# Reading a nanobody's interface with GrlR

The starting design is a 124-residue nanobody that sits against the strands of GrlR, a negative regulator of type III secretion from Rhodopseudomonas. Every structure and outcome here comes from computation, with no affinity measured.

Target sequence: MTNCLRGFYTAEFETARKKAHGVVMLQDGQIRGGDSSFAYVGSYTQDGARVFGNLRGTRHANADHPDHYSVFGIDPVDVDFDGVASDGYVSIEGSARETPSLSMRALLKRIGD

Starting design: EVQLLESGGGEVQPGGSLRLSCAASGFLFFDYTMSWYRQAPGKQREWVSYIKAVTVTGYAESVKGRFTISRDNAKNTLYLQMSSLRAEDTAVYYCAKAKKFPKDLKSVDAVDVWGQGTLVTVKP

Computed backbone of the complex, before any changes:
């Protein structure tokens, strides 16, 4: 049975420092998405239920808000990730190359095509 | 509420095998690192093995090569296959759900929720 990740997802990202919410589109090994402050561009490889890849978060908003930084406390950020897909969810663990000791967790929930 | 229910404990001869199971409910099982710990009489609870959501595993040196942790995300069940059992493996074995951001996955401080435990006795 084909485990196709293609679709539109809500995304919750979290580190020990803070939480953020965004949206992502997964299509043909490409990741595109964002939140109110950051654009996400990256790629993924799927091997059965396993998903892994890289995502670059780049600021797209000139922020006057106290939350000037990613959940990692830096920008731009390159995140290497590994995850598992199950029943319309993708559970993700990752880290930024710039702060490798600070792990990130993300949960994607499919909401459309 | 999070519940973890272990089963499969019992008495076994040295060199024997047992498979422990842990039925999980009340949380998104596949999203968490799950672990086995054990506590021998008169000793502190110690880490045995973990399995991450992405199926990366770790084992205490004392059980490496003899025990195999696995998970079935469709059944929300964690397993520990124990082989070549020795008298020093006698303990109560605990299923554990890890915290989301533990500092050390091998520490008891990494645990969010404990199961009730299942007794494994390896006869002399």
């Amino acid at each position: 049975m084909t485990n196709c990740l293609r679709g539109f997802y809500t995304a919750e990202f979290e580190t020990a420092r803070k939480k953020a919410h965004g949206v992502v589109m997964l299509q043909d090994g490409q990741i595109r998405g964002g939140d109110s402050s950051f654009a996400y561009v990256g790629s993924y490889t799927q091997d059965g239920a396993r998903v892994f890849g890289n995502l670059r978060g780049t600021r797209h908003a000139n922020a006057d808000h106290p939350d000037h930084y990613s959940v990692f406390g830096i920008d731009p950020v390159d995140v290497d990730f590994d995850g598992v897909a199950s029943d319309g969810y993708v559970s993700i663990e990752g880290s930024a190359r710039e702060t490798p000791s600070l792990s990130m967790r993300a949960l994607l929930k499919r909401i459309g095509d | 509420e999070v519940q973890l229910l272990e089963s499969g404990g019992g008495e076994v001869q040295p060199g024997g095998s047992l498979r422990l199971s842990c039925a999980a409910s009340g949380f998104l099982f596949f999203d968490y690192t799950m672990s086995w710990y054990r506590q021998a009489p008169g000793k502190q609870r110690e880490w045995v093995s973990y399995i991450k959501a992405v199926t990366v595993t770790g084992y205490a040196e004392s059980v490496k090569g003899r025990f195999t942790i696995s998970r079935d995300n469709a059944k929300n069940t964690l397993y520990l296959q124990m082989s070549s059992l020795r008298a020093e493996d006698t303990a109560v074995y605990y299923c554990a759900k890890a915290k989301k951001f533990p500092k050390d996955l091998k520490s008891v401080d990494a645990v969010d929720v404990w199961g009730q435990g299942t007794l494994v006795t390896v006869k002399p």

Numbering runs sequentially along each chain, without an antibody scheme. In the binder's CDR1 loop, Phe30 rests on target Val84, Ser86, Tyr89 and Ser91, while Asp31 bonds with target Ser91 and Arg105. In CDR2, Lys52 forms a salt bridge with target Glu93, and Val54 lies over target Gly83. In CDR3, Lys100 and Phe101 meet the region around target Glu14 and Arg105. Each candidate is made from, and compared with, the best design so far.

## Side chains against the target's strands

Q: Binder Ala53 only grazes target Val84 and Ser91. What does the mutation Ala53Ile do?

A: The modelled interface improves, and Ile53 is carried forward. It rests against target Ser91, Ile92 and Arg105, although binder Phe30 loses target Val84. The larger hydrophobic side chain probably fills space that alanine leaves empty.

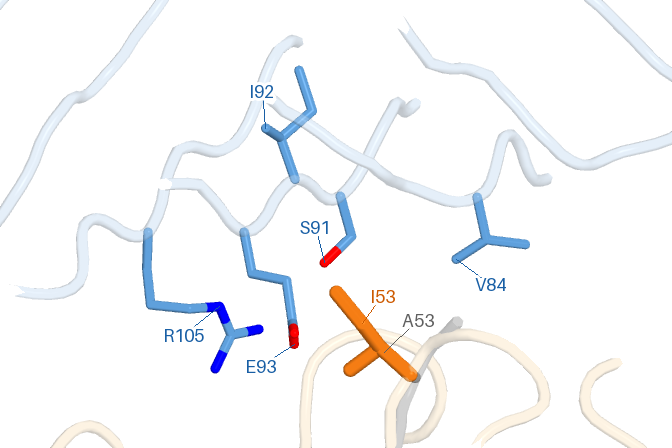
Ala53Ile near target Ser91, Ile92 and Arg105, with the old side chain gray, the new one orange and target residues blue. These views use one predicted model apiece and draw its polar contacts as dashes; the description keeps to bonds found in a majority of the models.

Q: Binder Phe101 touches target Glu14, Thr15, Ser103, Met104 and Arg105. How does Phe101Asp fare?

A: The predicted effect is strongly negative, and the binder cannot be placed reliably. Aspartate removes a broad nonpolar surface and would bring negative charge near target Glu14, either of which could be costly.

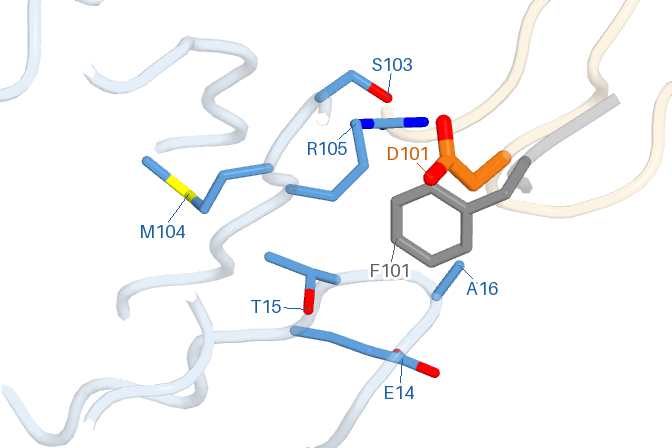
Phe101Asp, laid onto the earlier design's pose, near target Glu14, Thr15 and Arg105.

Q: Binder Ile53 lies against target Ser91, Ile92 and Arg105. What follows from Ile53Trp?

A: Predicted binding is greatly reduced. No dependable arrangement of the complex emerges, perhaps because the rigid indole is too large for the space isoleucine occupies.

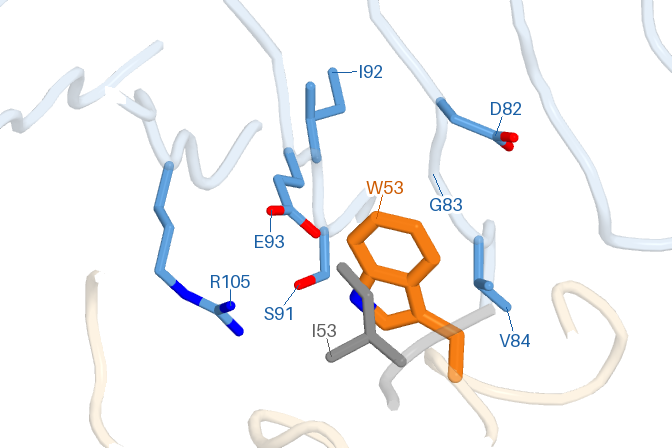
Ile53Trp with target Val84, Ser91, Ile92 and Arg105.

Q: Binder Leu28, in CDR1, leans on target Tyr89. Does Leu28Ile make a difference?

A: It is predicted to be harmful. Ile28 leaves Tyr89 and merely brushes target Leu107, though binder Phe30 regains target Val84. Branching closer to the backbone may suit the tyrosine ring less well.

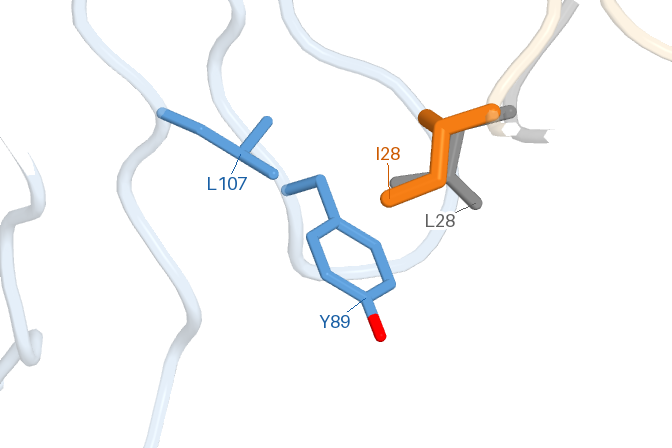
Leu28Ile beside target Tyr89 and Leu107.

Q: Binder Phe101 spans target Glu14, Thr15 and Ser103 through Arg105. What happens with Phe101Leu?

A: Predicted binding is improved, so Leu101 joins Ile53 in the best design so far. Leucine keeps these contacts except Met104. Neighbouring binder Lys100 loses its salt bridge to target Glu14 and gains a backbone hydrogen bond with target Arg105, whose positive charge is now near its own. A smaller hydrophobe may let CDR3 settle more comfortably.

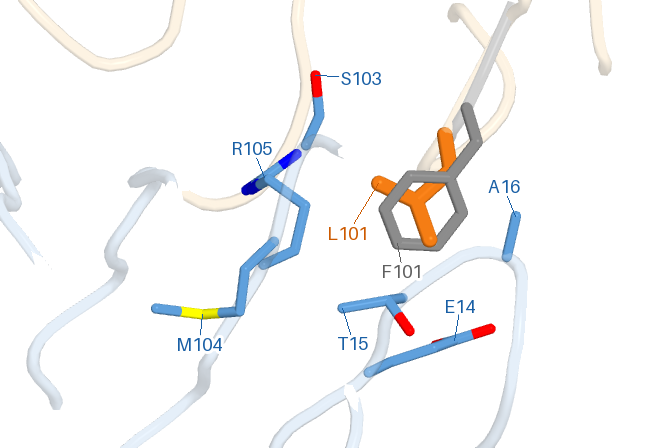
Phe101Leu with target Glu14, Thr15, Ser103 and Arg105.

## CDR2 and the surface around target Ser91

Q: Binder Val54 covers target Asp82 and Gly83. What is the effect of Val54Ala?

A: Predicted binding is essentially unchanged, and Val54 stays. Alanine still reaches Asp82 but not Gly83, which suggests that the glycine contact contributes little.

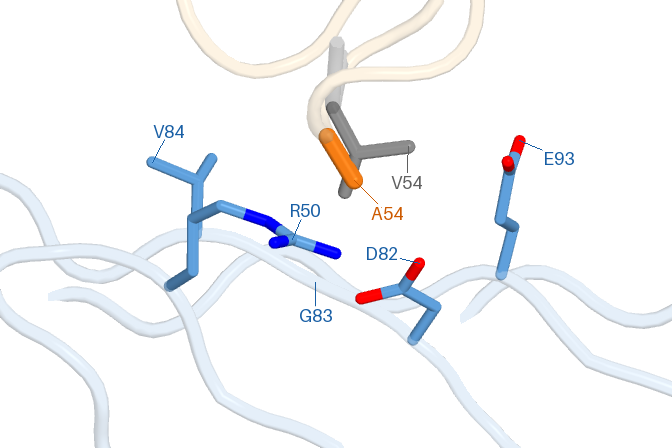
Val54Ala near target Asp82 and Gly83.

Q: With binder Val54 still on target Asp82 and Gly83, how does Val54Arg compare?

A: The modelled interface deteriorates sharply. Arginine keeps both contacts and forms a salt bridge with Asp82, but it approaches target Arg50, and binder Lys52 loses its bridge to target Glu93. Repulsion and the lost pairing plausibly outweigh the new attraction.

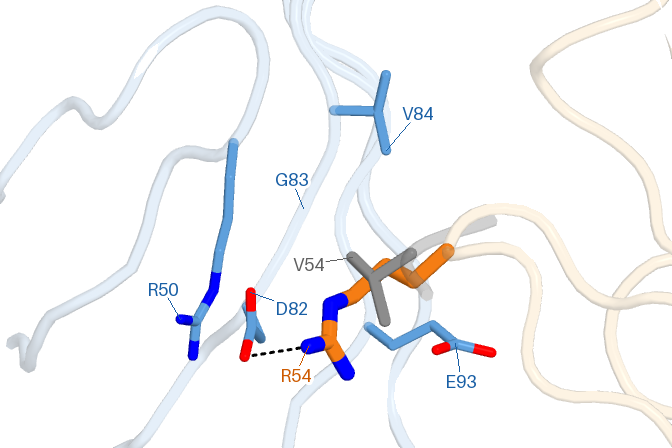
Val54Arg among target Arg50, Asp82 and Glu93.

Q: In the best design so far, binder Ile53 meets target Ser91, Ile92, Glu93 and Arg105. What does Ile53His do?

A: This mutation is predicted to be very harmful, leaving the binder's position uncertain. A flat, polar ring is probably a poor substitute for isoleucine's aliphatic shape.

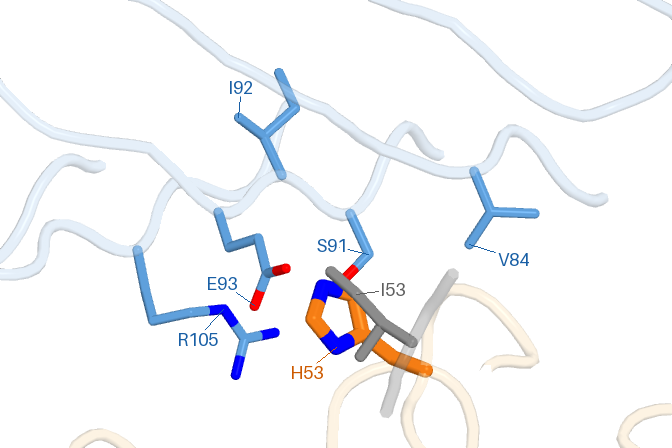
Ile53His with target Ser91, Ile92, Glu93 and Arg105.

Q: Binder Asp31 hydrogen-bonds to target Ser91 and holds target Arg105 through a salt bridge and a backbone hydrogen bond. How does Asp31Ala fare?

A: The predicted effect is negative. Ala31 makes backbone hydrogen bonds with both residues, but the salt bridge is gone and binder Ile53 no longer touches Arg105. These losses seem to count for more than binder Lys100 regaining its bridge to target Glu14.

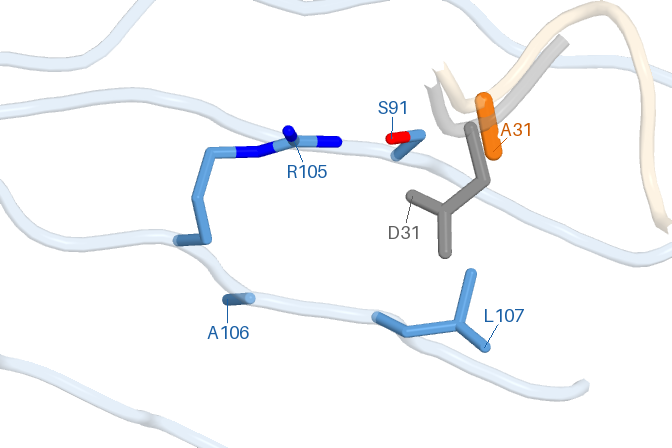
Asp31Ala beside target Ser91 and Arg105.

Q: Binder Ile53 sits on target Ser91, Ile92, Glu93 and Arg105. What comes of Ile53Asn?

A: Predicted binding falls steeply. Asn53 touches only target Val84, and binder Val54 loses target Asp82 and Gly83, although binder Leu28 gains target Leu107. Asparagine is not far from isoleucine in size, so nonpolar character appears to matter here as well as bulk.

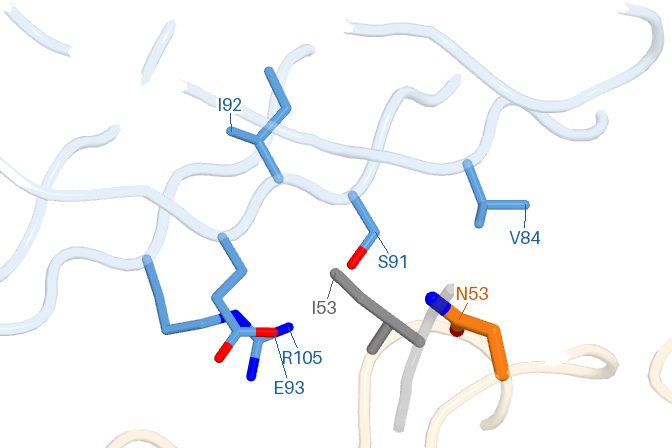
Ile53Asn with target Val84, Ser91 and Glu93.

## CDR3 and target Arg105

Q: Binder Lys100 lies along target Arg105 with a backbone hydrogen bond, and binder Leu101 touches target Glu14, Thr15, Ser103 and Arg105. What do Lys100Asn and Leu101Phe do together?

A: The modelled interface deteriorates badly. Asn100 touches Arg105 without the hydrogen bond, and Phe101 trades Ser103 for target Met104. Binder Leu28, Lys52 and Ile53 also lose their contacts with target Tyr89, Glu93 and Arg105, respectively. Restoring phenylalanine undoes an earlier gain, but asparagine's effect is not tested alone.

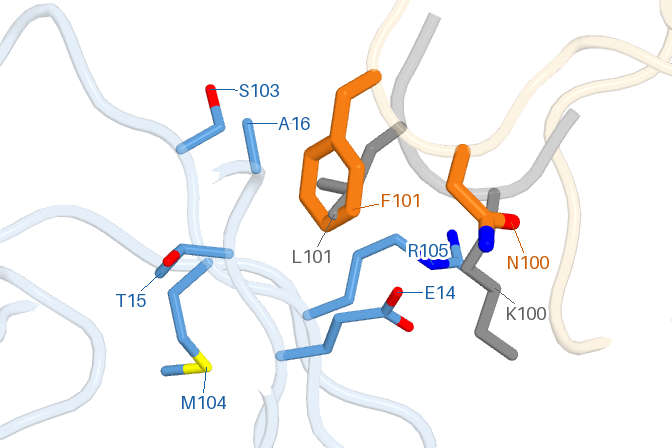
Lys100Asn and Leu101Phe near target Glu14, Met104 and Arg105.

Q: Binder Lys100 rests on target Arg105, with their positive charges close. What is the result of Lys100Asp?

A: The predicted effect is severely negative, and no trustworthy placement is found. Aspartate might seem a natural partner for arginine, but it is short and target Glu14 is also nearby. Lost packing or new repulsion could be responsible.

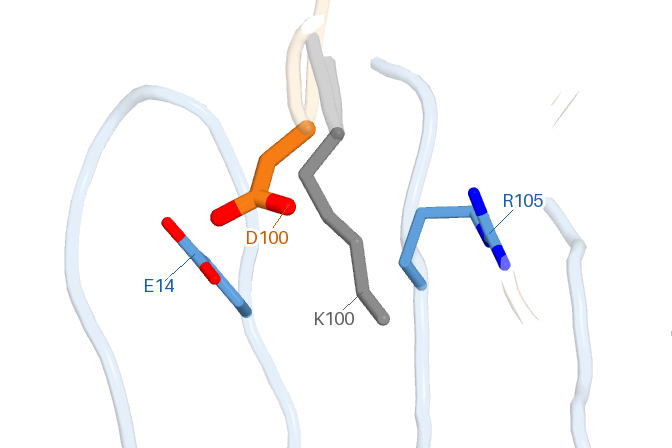
Lys100Asp, laid onto the earlier design's pose, with target Glu14 and Arg105.

Q: Binder Asp31 bonds with target Ser91 and Arg105, and binder Lys100 lies against that same arginine. How does a candidate with Asp31Ala and Lys100Trp compare?

A: The predicted effect is positive, and both mutations are carried forward. Trp100 keeps the backbone hydrogen bond and stretches across target Arg105, Ala106 and Leu107. Ala31 makes backbone hydrogen bonds with Ser91 and Arg105, while binder Ile53 exchanges Arg105 for target Val84. Since Asp31Ala alone is predicted to be harmful, the gain points to tryptophan, probably through broader packing and the removal of a positive charge beside Arg105.

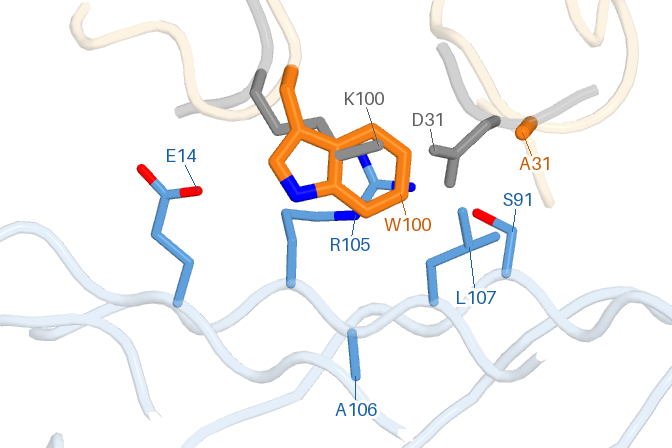
Asp31Ala and Lys100Trp with target Ser91, Arg105, Ala106 and Leu107.

## The patches around target Asp82, Glu14 and Tyr89

Q: Binder Val54 still contacts target Asp82 and Gly83. What does Val54Arg do alongside Ala31 and Trp100?

A: Predicted binding is reduced. Arginine again pairs with Asp82 and comes close to target Arg50. This time the binder's Lys52 salt bridge survives, which may explain the milder penalty and leaves repulsion as a likely shared cause.

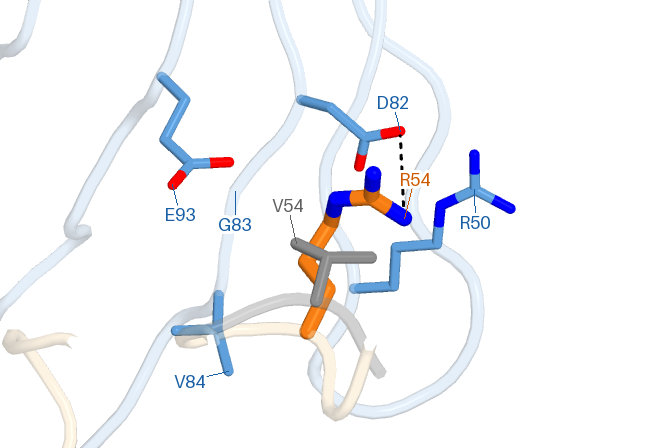
Val54Arg with target Arg50, Asp82 and Gly83.

Q: Binder Val54 meets target Asp82 and Gly83, while binder Leu101 meets target Glu14, Thr15, Ser103 and Arg105. What about Val54Tyr with Leu101Tyr?

A: The pair is predicted to be very harmful. Tyr54 touches Asp82 and hydrogen-bonds to target Glu93. Tyr101 adds contact with target Ala16 and Met104, plus hydrogen bonds to Ala16 and Ser103. These richer contacts do not explain the decline, and neither mutation can be blamed separately.

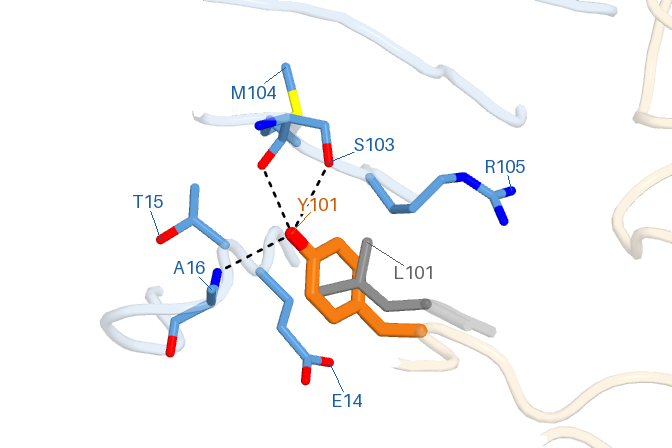
Leu101Tyr near target Glu14, Ala16 and Ser103.

Q: Binder Leu28 touches target Tyr89, and binder Trp100 covers target Arg105 through Leu107. What follows from Leu28Met with Trp100Pro?

A: The modelled interface deteriorates. Met28 keeps Tyr89 and adds Leu107, but Pro100 touches only Arg105 and lacks the backbone hydrogen bond. Binder Tyr32 gains a hydrogen bond to Arg105, and binder Leu101 reaches target Met104. Proline has neither a broad ring face nor a backbone NH, making it a plausible cause, though the mutations are not separated.

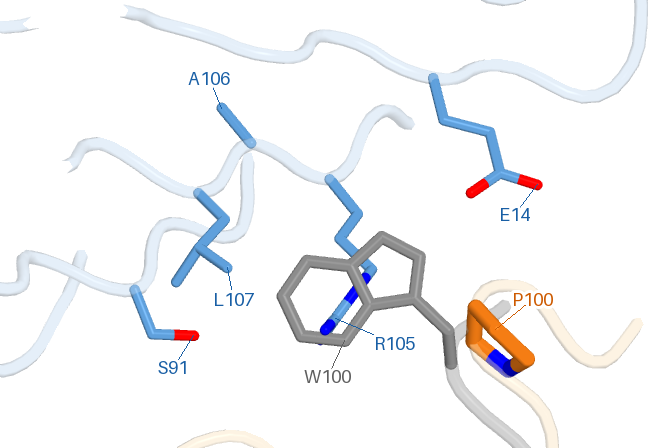
Trp100Pro beside target Arg105, Ala106 and Leu107.

Q: Binder Leu28 rests on target Tyr89. How does Leu28Thr fare?

A: Predicted binding is much reduced. Thr28 makes no consistent contact with the target, probably because it is too short and polar to lie against the ring as leucine does.

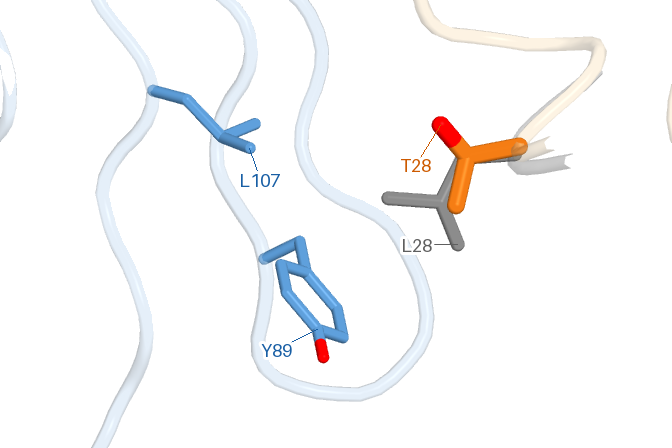
Leu28Thr near target Tyr89 and Leu107.

Q: Binder Leu28 remains against target Tyr89. What does Leu28Ile do with Ala31 and Trp100 present?

A: Once more, the predicted effect is negative. Isoleucine does reach Tyr89 here, so a missing contact cannot account for both results. Leucine's shape may simply fit better.

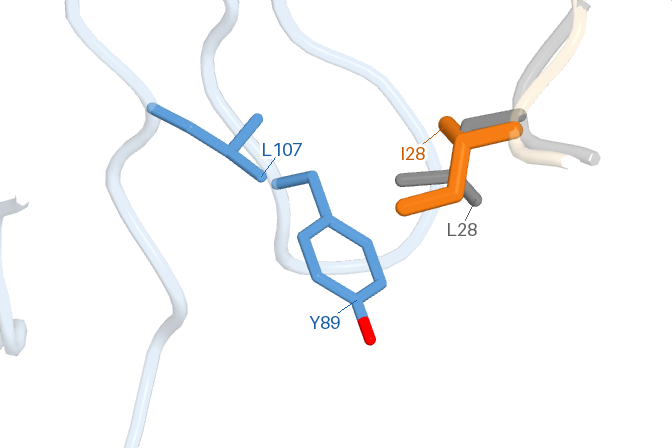
Leu28Ile with target Tyr89 and Leu107.

## The whole interface

The best design overall carries Asp31Ala, Ala53Ile, Lys100Trp and Phe101Leu. Its predicted binding is far better than that of the starting design, and its interface is modelled with confidence.

Final design: EVQLLESGGGEVQPGGSLRLSCAASGFLFFAYTMSWYRQAPGKQREWVSYIKIVTVTGYAESVKGRFTISRDNAKNTLYLQMSSLRAEDTAVYYCAKAKWLPKDLKSVDAVDVWGQGTLVTVKP

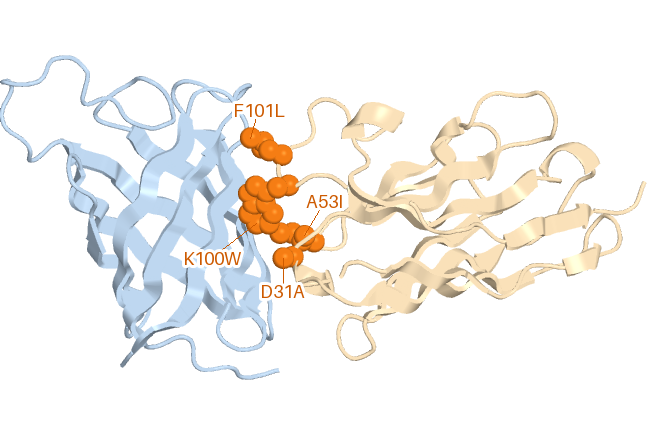
The final complex, with the target pale blue, the binder pale orange and side chains that differ from the start as orange spheres.

The predictions favor a binder that lays well-fitted hydrophobic side chains across GrlR's strands. Binder position 53 does best with isoleucine over target Val84, Ser91 and Glu93. Position 100 favors tryptophan along target Arg105 through Leu107, position 101 leucine near target Glu14 and Thr15, and position 28 leucine on target Tyr89.

Around these, binder Phe30 supplies aromatic packing and Lys52 pairs with target Glu93, though neither is varied. Position 54 accepts a small side chain, valine or alanine. Position 31 contributes backbone hydrogen bonds, but alanine is not shown to be an advantage there, since Asp31 is never tested with Trp100.

The predictions argue against large rings or polar side chains at binder position 53, aspartate at 100 or 101, arginine at 54, and isoleucine or threonine at 28. They favor fit and compatible neighbouring charges over simply adding hydrogen bonds or salt bridges.